# Editing a minibinder against a mobilization protein

The target is a mobilization protein from Betaproteobacteria.

Target sequence: MTNPALKMSPQERQQRSAEKRAAVLGFLASGEQWSTLTVLSELLRTSERNALRLLQKLNEEKLIKVDDRVLPHLRLKLYGITDHGLAVVGADVDMKAFAIGRTNPSFVQHHLESQLVRIRAEQTGWSNWTPGKVLFTDNSTRLKKLPDSLANRPDGRRVAVEIERFVKSPKRLTDVVGLHLQQIVAGKYDLVYYFTPHPEAQMRAFNKIQFVTMENQKVKLNDSHRARFKVFNLSEWKGEM

Starting binder: NEDRELLEKVIKDFARYYTEFGGVDKKEMDEFAEKLLKKYSSLDEVLDVMAPYYDFVEKNGGNLDDFIN

Predicted complex (target, then binder):
Amino acid sequence: MTNPALKMSPQERQQRSAEKRAAVLGFLASGEQWSTLTVLSELLRTSERNALRLLQKLNEEKLIKVDDRVLPHLRLKLYGITDHGLAVVGADVDMKAFAIGRTNPSFVQHHLESQLVRIRAEQTGWSNWTPGKVLFTDNSTRLKKLPDSLANRPDGRRVAVEIERFVKSPKRLTDVVGLHLQQIVAGKYDLVYYFTPHPEAQMRAFNKIQFVTMENQKVKLNDSHRARFKVFNLSEWKGEM
Amino acid sequence: NEDRELLEKVIKDFARYYTEFGGVDKKEMDEFAEKLLKKYSSLDEVLDVMAPYYDFVEKNGGNLDDFIN
Repeated sequence: MTNPALKMSPQERQQRSAEKRAAVLGFLASGEQWSTLTVLSELLRTSERNALRLLQKLNEEKLIKVDDRVLPHLRLKLYGITDHGLAVVGADVDMKAFAIGRTNPSFVQHHLESQLVRIRAEQTGWSNWTPGKVLFTDNSTRLKKLPDSLANRPDGRRVAVEIERFVKSPKRLTDVVGLHLQQIVAGKYDLVYYFTPHPEAQMRAFNKIQFVTMENQKVKLNDSHRARFKVFNLSEWKGEM
Repeated sequence: NEDRELLEKVIKDFARYYTEFGGVDKKEMDEFAEKLLKKYSSLDEVLDVMAPYYDFVEKNGGNLDDFIN
């Protein structure tokens, strides 16, 4: 006999479908704008086949649209929320629909990597994830240095998230570290998490920094400053604090 | 050794990234990566050299020859 879970009632199937629909549209409407099948299948905790079926339905309803010409050599499809999709979910008036042909291919990997980190964080109890695009348009944040995202750890500590595939030059990294510490002192957040495929390289670069500028003052880094920065392997991180 | 392996991993990912997402020609990028691996023996040596190149290429859609020359 089949597994009872595989024989859900029509009402249960309709409810799960509505929940998955709301998850995709809500994710895209929250400032993410667009994503890929692989990332959205992870969001939904389902197979790519099942995720594709949902995306095709959303596309038929004109709630999302597809751009397959950004990285054609990779056969990569971008699925993005339309103005209609934004209206249906009641998105903030400042949220922008996806525009076919307007995506810079050099930013695609960073966007998708940030989304995977967000998904893993939210699935393990992190909250208030706010992408940098949303932070930029929100006057109330007043950040001099915009991180890629802000989020709350499950314990309530506020984290600036940086998706950093390649280490910045020493001068640029030193400036960024100083700005992060300045914003931590100002109470904007408590910690900075770096997600990188090269955590050893990132740590070596951090360890070389002896002085930063904070409020136009040269400050020697101490253990308390360094403890504000955590570095994780982007592909291996599972949401742990 | 582990330091050499780390250097190779970083340089290969750099070459892959710019070929796939940065619009740089694969042959040119692979040749640049080989030159870096021949010239430098450790990750620390490469960090100072590669970081300015990343910025130059990203901002300018650059030709590898413009940076090297």

Both the structures and the effect of each edit are computed predictions, not measurements.

## Valine 10 to asparagine, tyrosine 54 to phenylalanine

Q: What happens when one contact becomes more polar and another less so?

A: Predicted binding is weaker, so the starting design remains the incumbent. The binder's Val10 rests on target His198, and its Tyr54 on target Phe166. The variant cannot be placed reliably, and neither edit can be blamed alone.

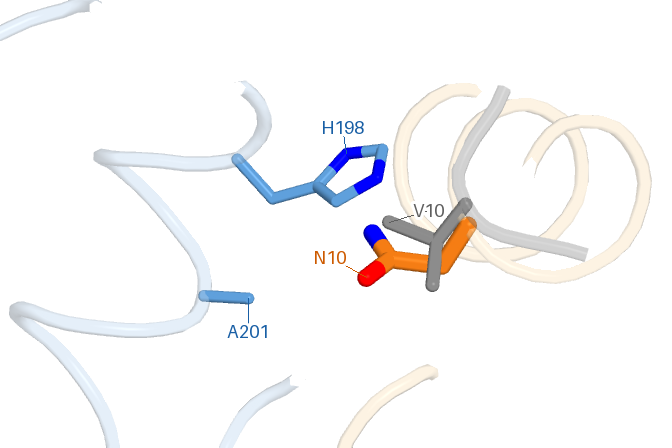
Valine 10 (gray) to asparagine (orange), with target His198 and Ala201 in blue. The close-ups each come from a single predicted structure, whose polar contacts are dashed; the description keeps to bonds found in a majority of the models.

## Aspartate 44 to proline

Q: How does proline fare in this binder loop?

A: It is expected to hurt badly and is dropped. Asp44 forms a salt bridge with target Arg204. Proline removes the charge and restricts the backbone, and no dependable pose emerges.

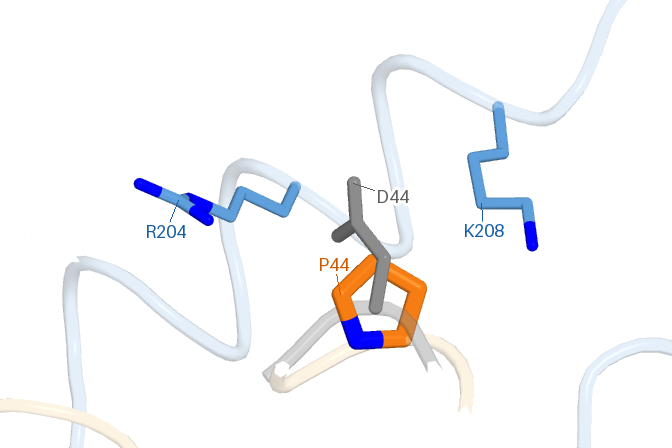
Aspartate 44 to proline, beside target Arg204 and Lys208.

## Aspartate 44 to tryptophan

Q: What about a large aromatic here?

A: Predicted binding is about the same, and Asp44 stays. The binder sits differently, with Trp44 making no consistent contact. Tryptophan also forfeits the bridge to target Arg204, so proline's penalty may stem from its backbone constraint.

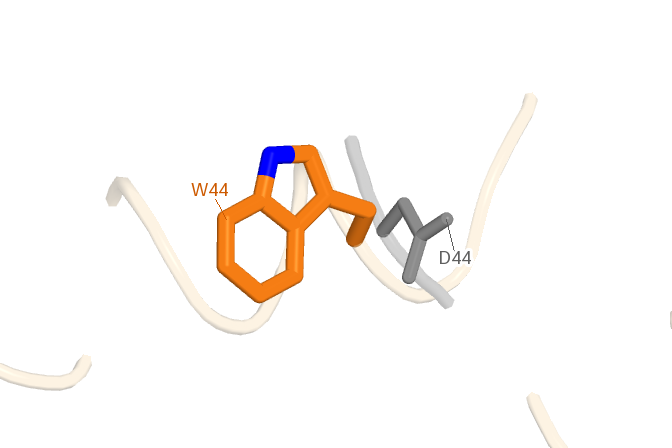
Aspartate 44 to tryptophan, with the old binder laid onto the new pose.

## Aspartate 13 to serine, glutamate 20 to aspartate

Q: What do shorter side chains do in the first helix?

A: Together they are expected to hurt, and neither is kept. Binder Asp13 pairs with target Arg165, lies against Phe166 and hydrogen-bonds to His198. Binder Glu20 bonds through its backbone to target His73. The lost charge at 13 is a plausible cause, but the variant's placement is uncertain.

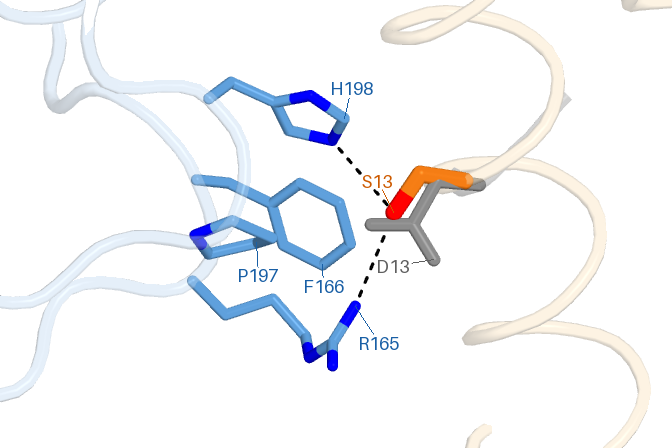
Aspartate 13 to serine, among target Arg165, Phe166 and His198.

## Phenylalanine 21 to threonine

Q: How does a small polar residue compare with this ring?

A: Predicted binding weakens, so Phe21 stays. It nestles among target Leu71, Leu74, Val108 and Gln109. Threonine probably covers too little of this largely greasy patch, though no reliable pose confirms that.

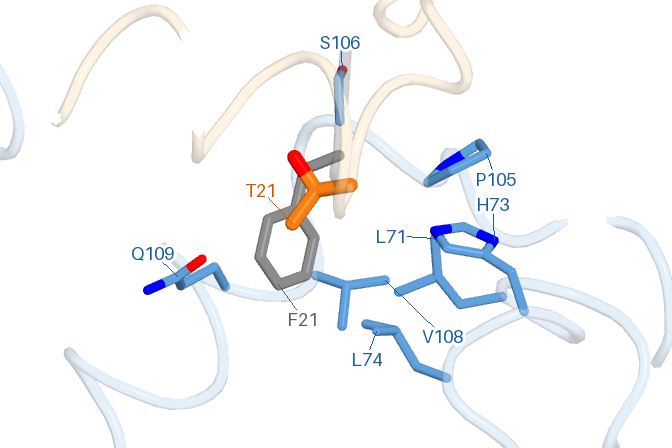
Phenylalanine 21 to threonine, near target Leu71, Leu74, Val108 and Gln109.

## Glutamate 20 to asparagine, aspartate 55 to methionine

Q: What follows from neutralizing these acids?

A: Weaker predicted binding, and the incumbent stands. Methionine cannot reproduce the salt bridge from binder Asp55 to target Arg172, whereas Glu20's bond to target His73 uses the binder's backbone. With no trustworthy pose, their contributions remain unresolved.

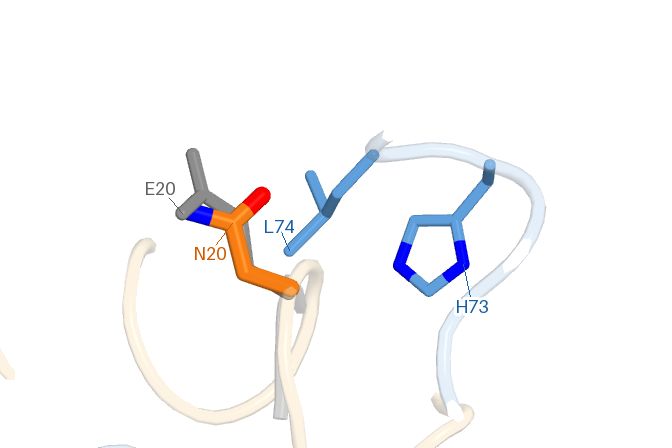
Glutamate 20 to asparagine, beside target His73 and Leu74.

## Aspartate 13 to glutamine

Q: Does a longer, neutral side chain suit position 13?

A: Predicted binding is far weaker, and Asp13 is retained. The variant has no convincing placement, but this lone edit suggests that a short acid matters beside target Arg165 and His198.

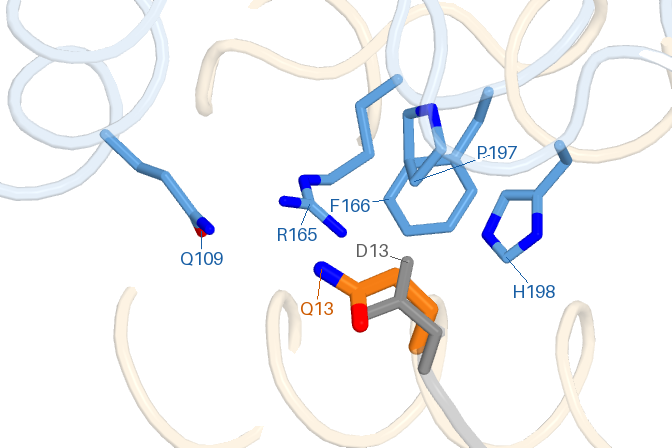
Aspartate 13 to glutamine, overlaid on the earlier pose near target Arg165, Phe166 and His198.

## Methionine 50 to glutamine

Q: What does an amide do here in the third helix?

A: It is expected to help, and Gln50 joins the incumbent. Met50 has no lasting contact, and Gln50 only grazes target Ser169, so the benefit may be indirect. Binder Asp48 gains a salt bridge to target Lys208, while binder Tyr54 and Asn63 gain hydrogen bonds to the target's Val167 backbone and Ser106, respectively. Binder Asp55 loses its bridge to target Arg172.

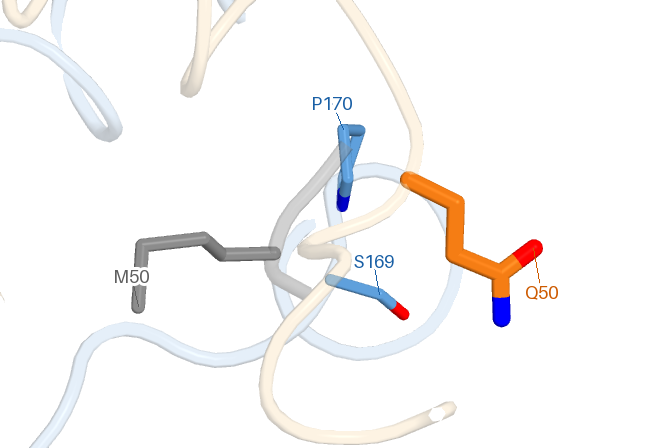
Methionine 50 to glutamine near target Ser169 and Pro170, with the old binder laid onto the new pose.

## Aspartate 66 to asparagine

Q: What if this loop residue keeps its size but loses its charge?

A: Predicted binding is much stronger, and Asn66 is carried forward. Like aspartate, it leans on target Phe107, but it adds hydrogen bonds to target Ser106, including its backbone. An amide can donate hydrogen bonds where a carboxylate cannot, which likely contributes.

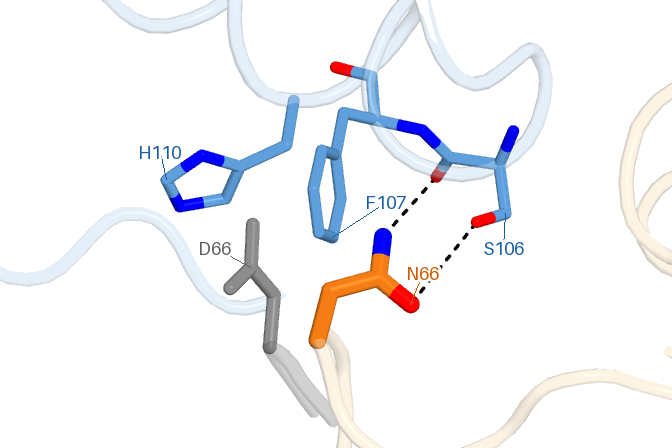
Aspartate 66 to asparagine, with target Ser106, Phe107 and His110.

## Tyrosine 17 to histidine

Q: How does a smaller ring fare here?

A: It is expected to hurt greatly, so Tyr17 remains. Tyrosine hydrogen-bonds to the target's Ser106 backbone and presses against Gln109, Arg165 and Phe166. Histidine bonds to Gln109 and still meets Phe166, but misses Ser106 and Arg165, perhaps for lack of reach.

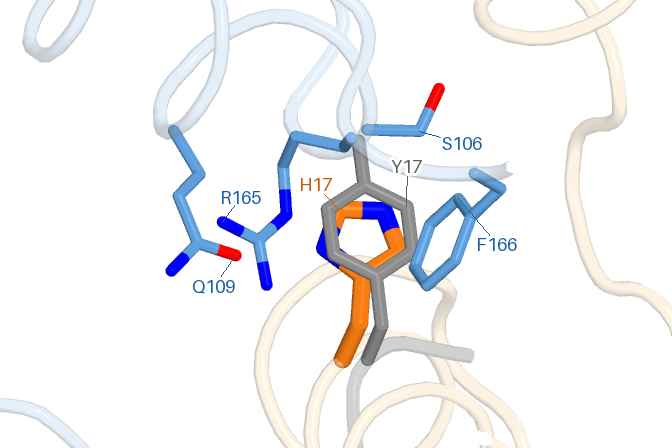
Tyrosine 17 to histidine, among target Ser106, Gln109, Arg165 and Phe166.

## Lysine 9 to methionine

Q: Does the charge at position 9 matter?

A: Predicted binding hardly changes, and the incumbent keeps Lys9. Lysine lies against target His198, which methionine only brushes, suggesting that neither charge nor close contact is crucial here.

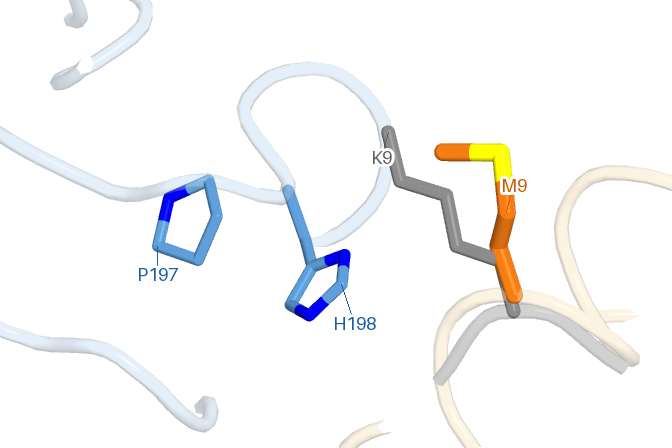
Lysine 9 to methionine, beside target Pro197 and His198.

## Leucine 47 to arginine, asparagine 66 to glutamine

Q: What comes of lengthening both side chains?

A: Predicted binding falls sharply, and both edits are discarded. Binder Leu47 sits against target Val167, Ala201, Arg204 and Lys208, where another positive charge could be repelled. Gln66 might also misalign the bonds to target Ser106. No credible pose separates these explanations.

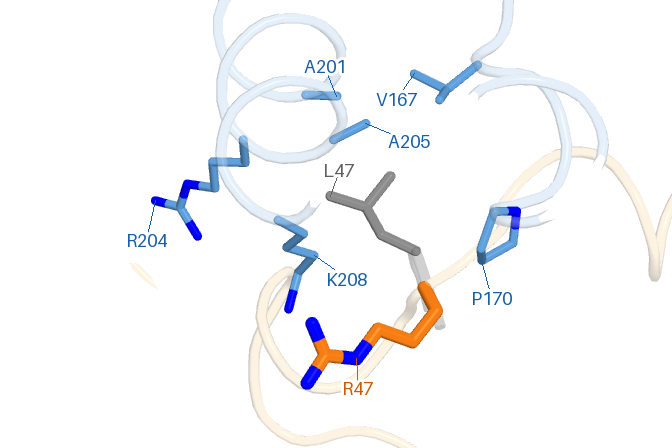
Leucine 47 to arginine, overlaid on the earlier pose near target Val167, Arg204 and Lys208.

## Tyrosine 18 to arginine

Q: What happens when a peripheral aromatic becomes charged?

A: The edit is expected to hurt and is set aside. Tyr18 skims target Phe166, while arginine holds no contact. Binder Asn66 also loses its packing against target Phe107, hinting at a wider disturbance.

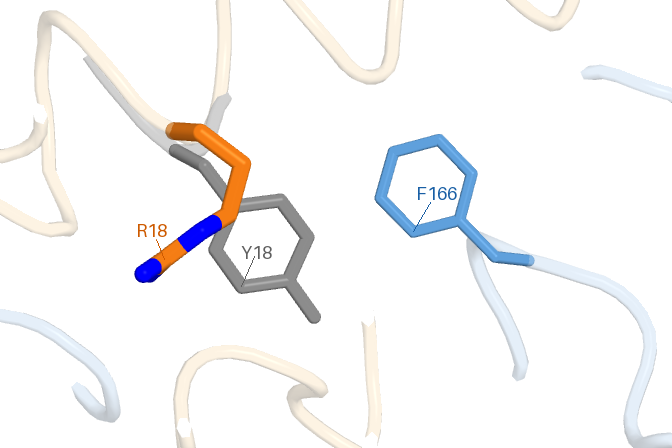
Tyrosine 18 to arginine, near target Phe166.

## Arginine 16 to glutamine, phenylalanine 67 to leucine

Q: How does removing a charge combine with removing a ring?

A: The pair gives far weaker predicted binding and is not adopted. Binder Arg16 sits near the similarly charged target Arg165, and binder Phe67 touches target Ser106. Losing the ring may outweigh any relief from repulsion, but the new pose is too uncertain to tell.

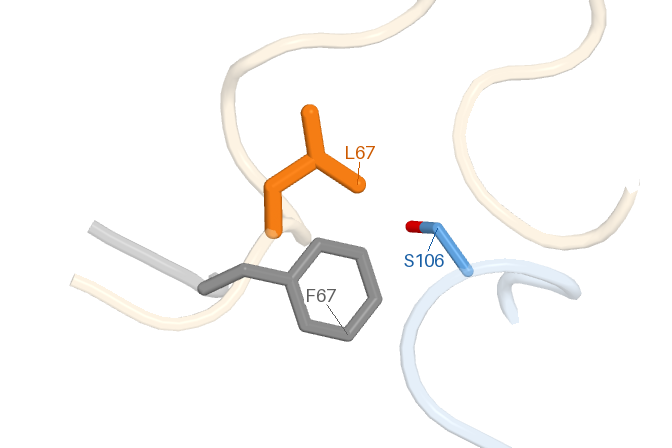
Phenylalanine 67 to leucine, overlaid on the earlier pose beside target Ser106.

## Phenylalanine 14 to glutamine, asparagine 69 to histidine

Q: What if the first helix loses a ring and the tail gains one?

A: Predicted binding is stronger, and both enter the incumbent. Gln14 preserves the contact with target Phe166, while position 69 trades a glancing touch on target Lys168 for others on Lys145 and Asp148. Elsewhere, binder Val46 settles against target Val167 and Ala205. That packing may contribute, but neither edit earns separate credit.

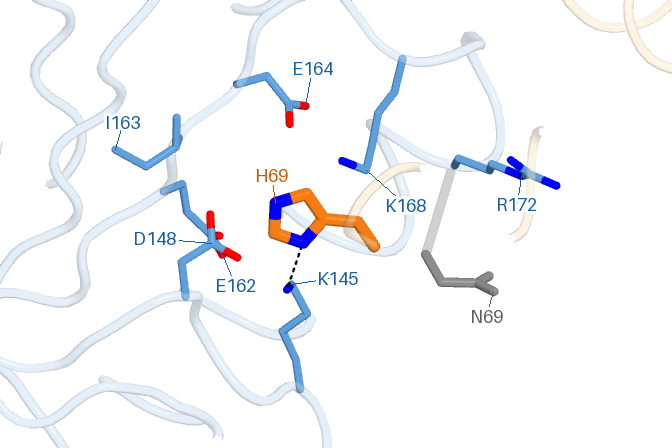
Asparagine 69 to histidine, near target Lys145, Asp148 and Lys168.

## Phenylalanine 67 to methionine

Q: How does a flexible hydrophobic chain compare with this ring?

A: It is expected to hurt severely, so Phe67 stays. The ring now lies on target Phe166, whereas methionine finds no stable contact, and binder Val46 loses its new packing. The ring may help seat the whole binder.

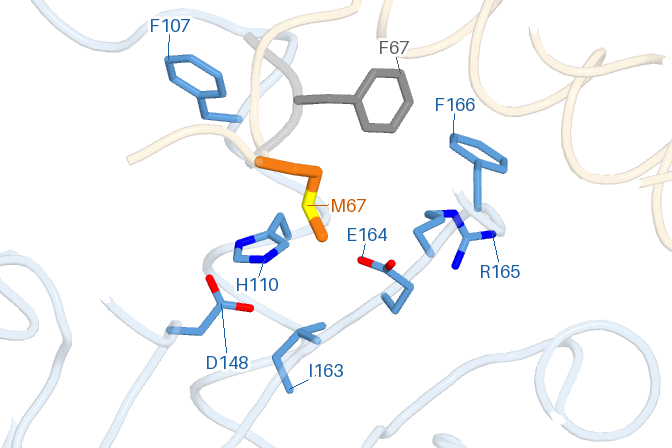
Phenylalanine 67 to methionine, near target Phe107, Arg165 and Phe166.

## Aspartate 65 to serine

Q: What does a small neutral residue do in the tail?

A: Predicted binding is much weaker, and Asp65 is kept. Its faint contact with target Phe107 disappears, which hardly explains so large an effect. Binder Asp13 also parts from target Phe166, and binder Asp44 from target Arg204, suggesting an indirect role.

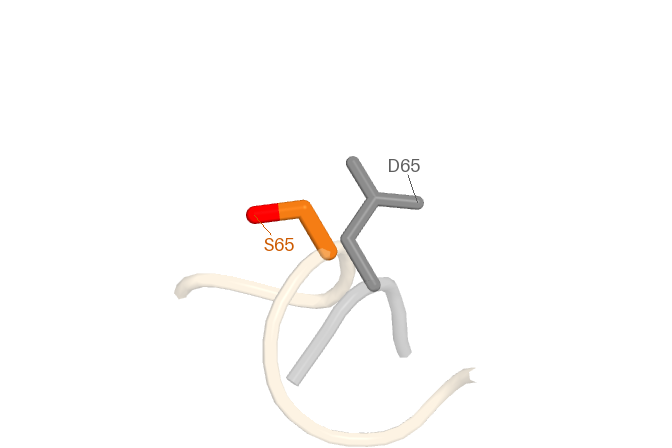
Aspartate 65 to serine, with no target residue close enough to draw.

## Tyrosine 17 to histidine, revisited

Q: How does this edit fare alongside Gln14 and His69?

A: Predicted binding is essentially unchanged, and Tyr17 stays. Histidine again swaps the bond to target Ser106 for one to Gln109. This time, binder Glu20, Phe21 and Leu47 gain contacts with target His73, Gln109 and Lys208, respectively, which may compensate. An edit's cost can depend on the surrounding sequence.

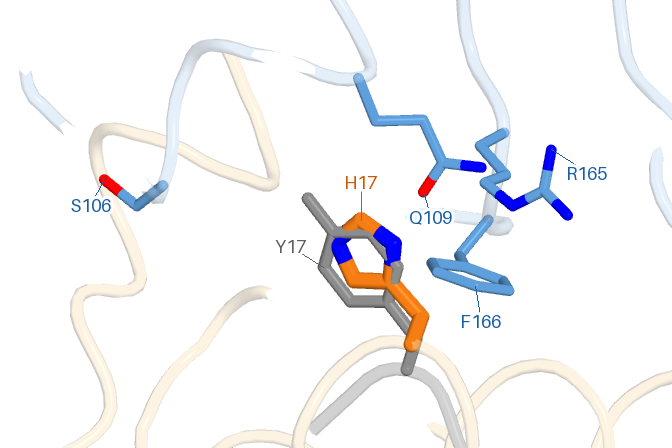
Tyrosine 17 to histidine, with target Ser106, Gln109, Arg165 and Phe166.

## The resulting design

The best design carries methionine 50 to glutamine, aspartate 66 to asparagine, phenylalanine 14 to glutamine and asparagine 69 to histidine. Its predicted binding is far stronger than the starting binder's, with a confidently modelled interface.

Final binder: NEDRELLEKVIKDQARYYTEFGGVDKKEMDEFAEKLLKKYSSLDEVLDVQAPYYDFVEKNGGNLDNFIH

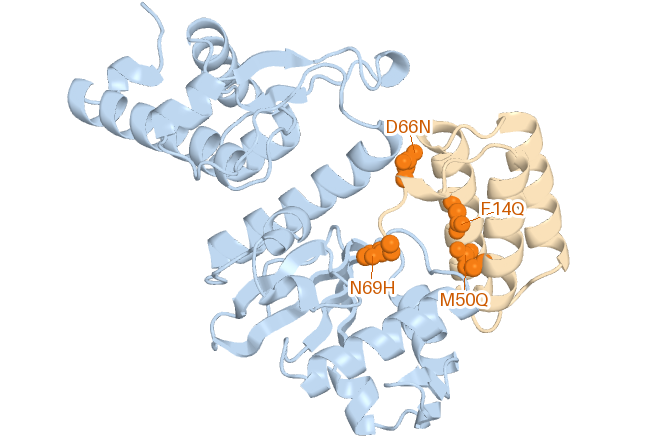
The final complex, with the target pale blue, the binder pale orange and the changed side chains as orange spheres.

## What this target wants

On the binder's first helix, the predictions favor a short acid at 13 beside target Arg165 and His198, and a large hydrophobic ring at 21 against target Leu71 and Leu74. Tyrosine is the safer choice at 17, since tolerance of histidine depends on context.

On the third helix, they favor glutamine at 50, which ends up hydrogen-bonded to the target's Val167 backbone. Nearby, the binder's nonpolar Val46 and Leu47 cover target Val167, Pro170 and Ala205. In the tail, they favor aspartate at 65, phenylalanine at 67 against target Phe166, and asparagine at 66 against target Phe107, although its bonds to target Ser106 do not persist in the final complex.

The predictions argue against proline at 44, arginine at 18, glutamine at 13, serine at 65 and removing the rings at 21 or 67. Arginine at 47 is also suspect, though it appears only in a paired edit.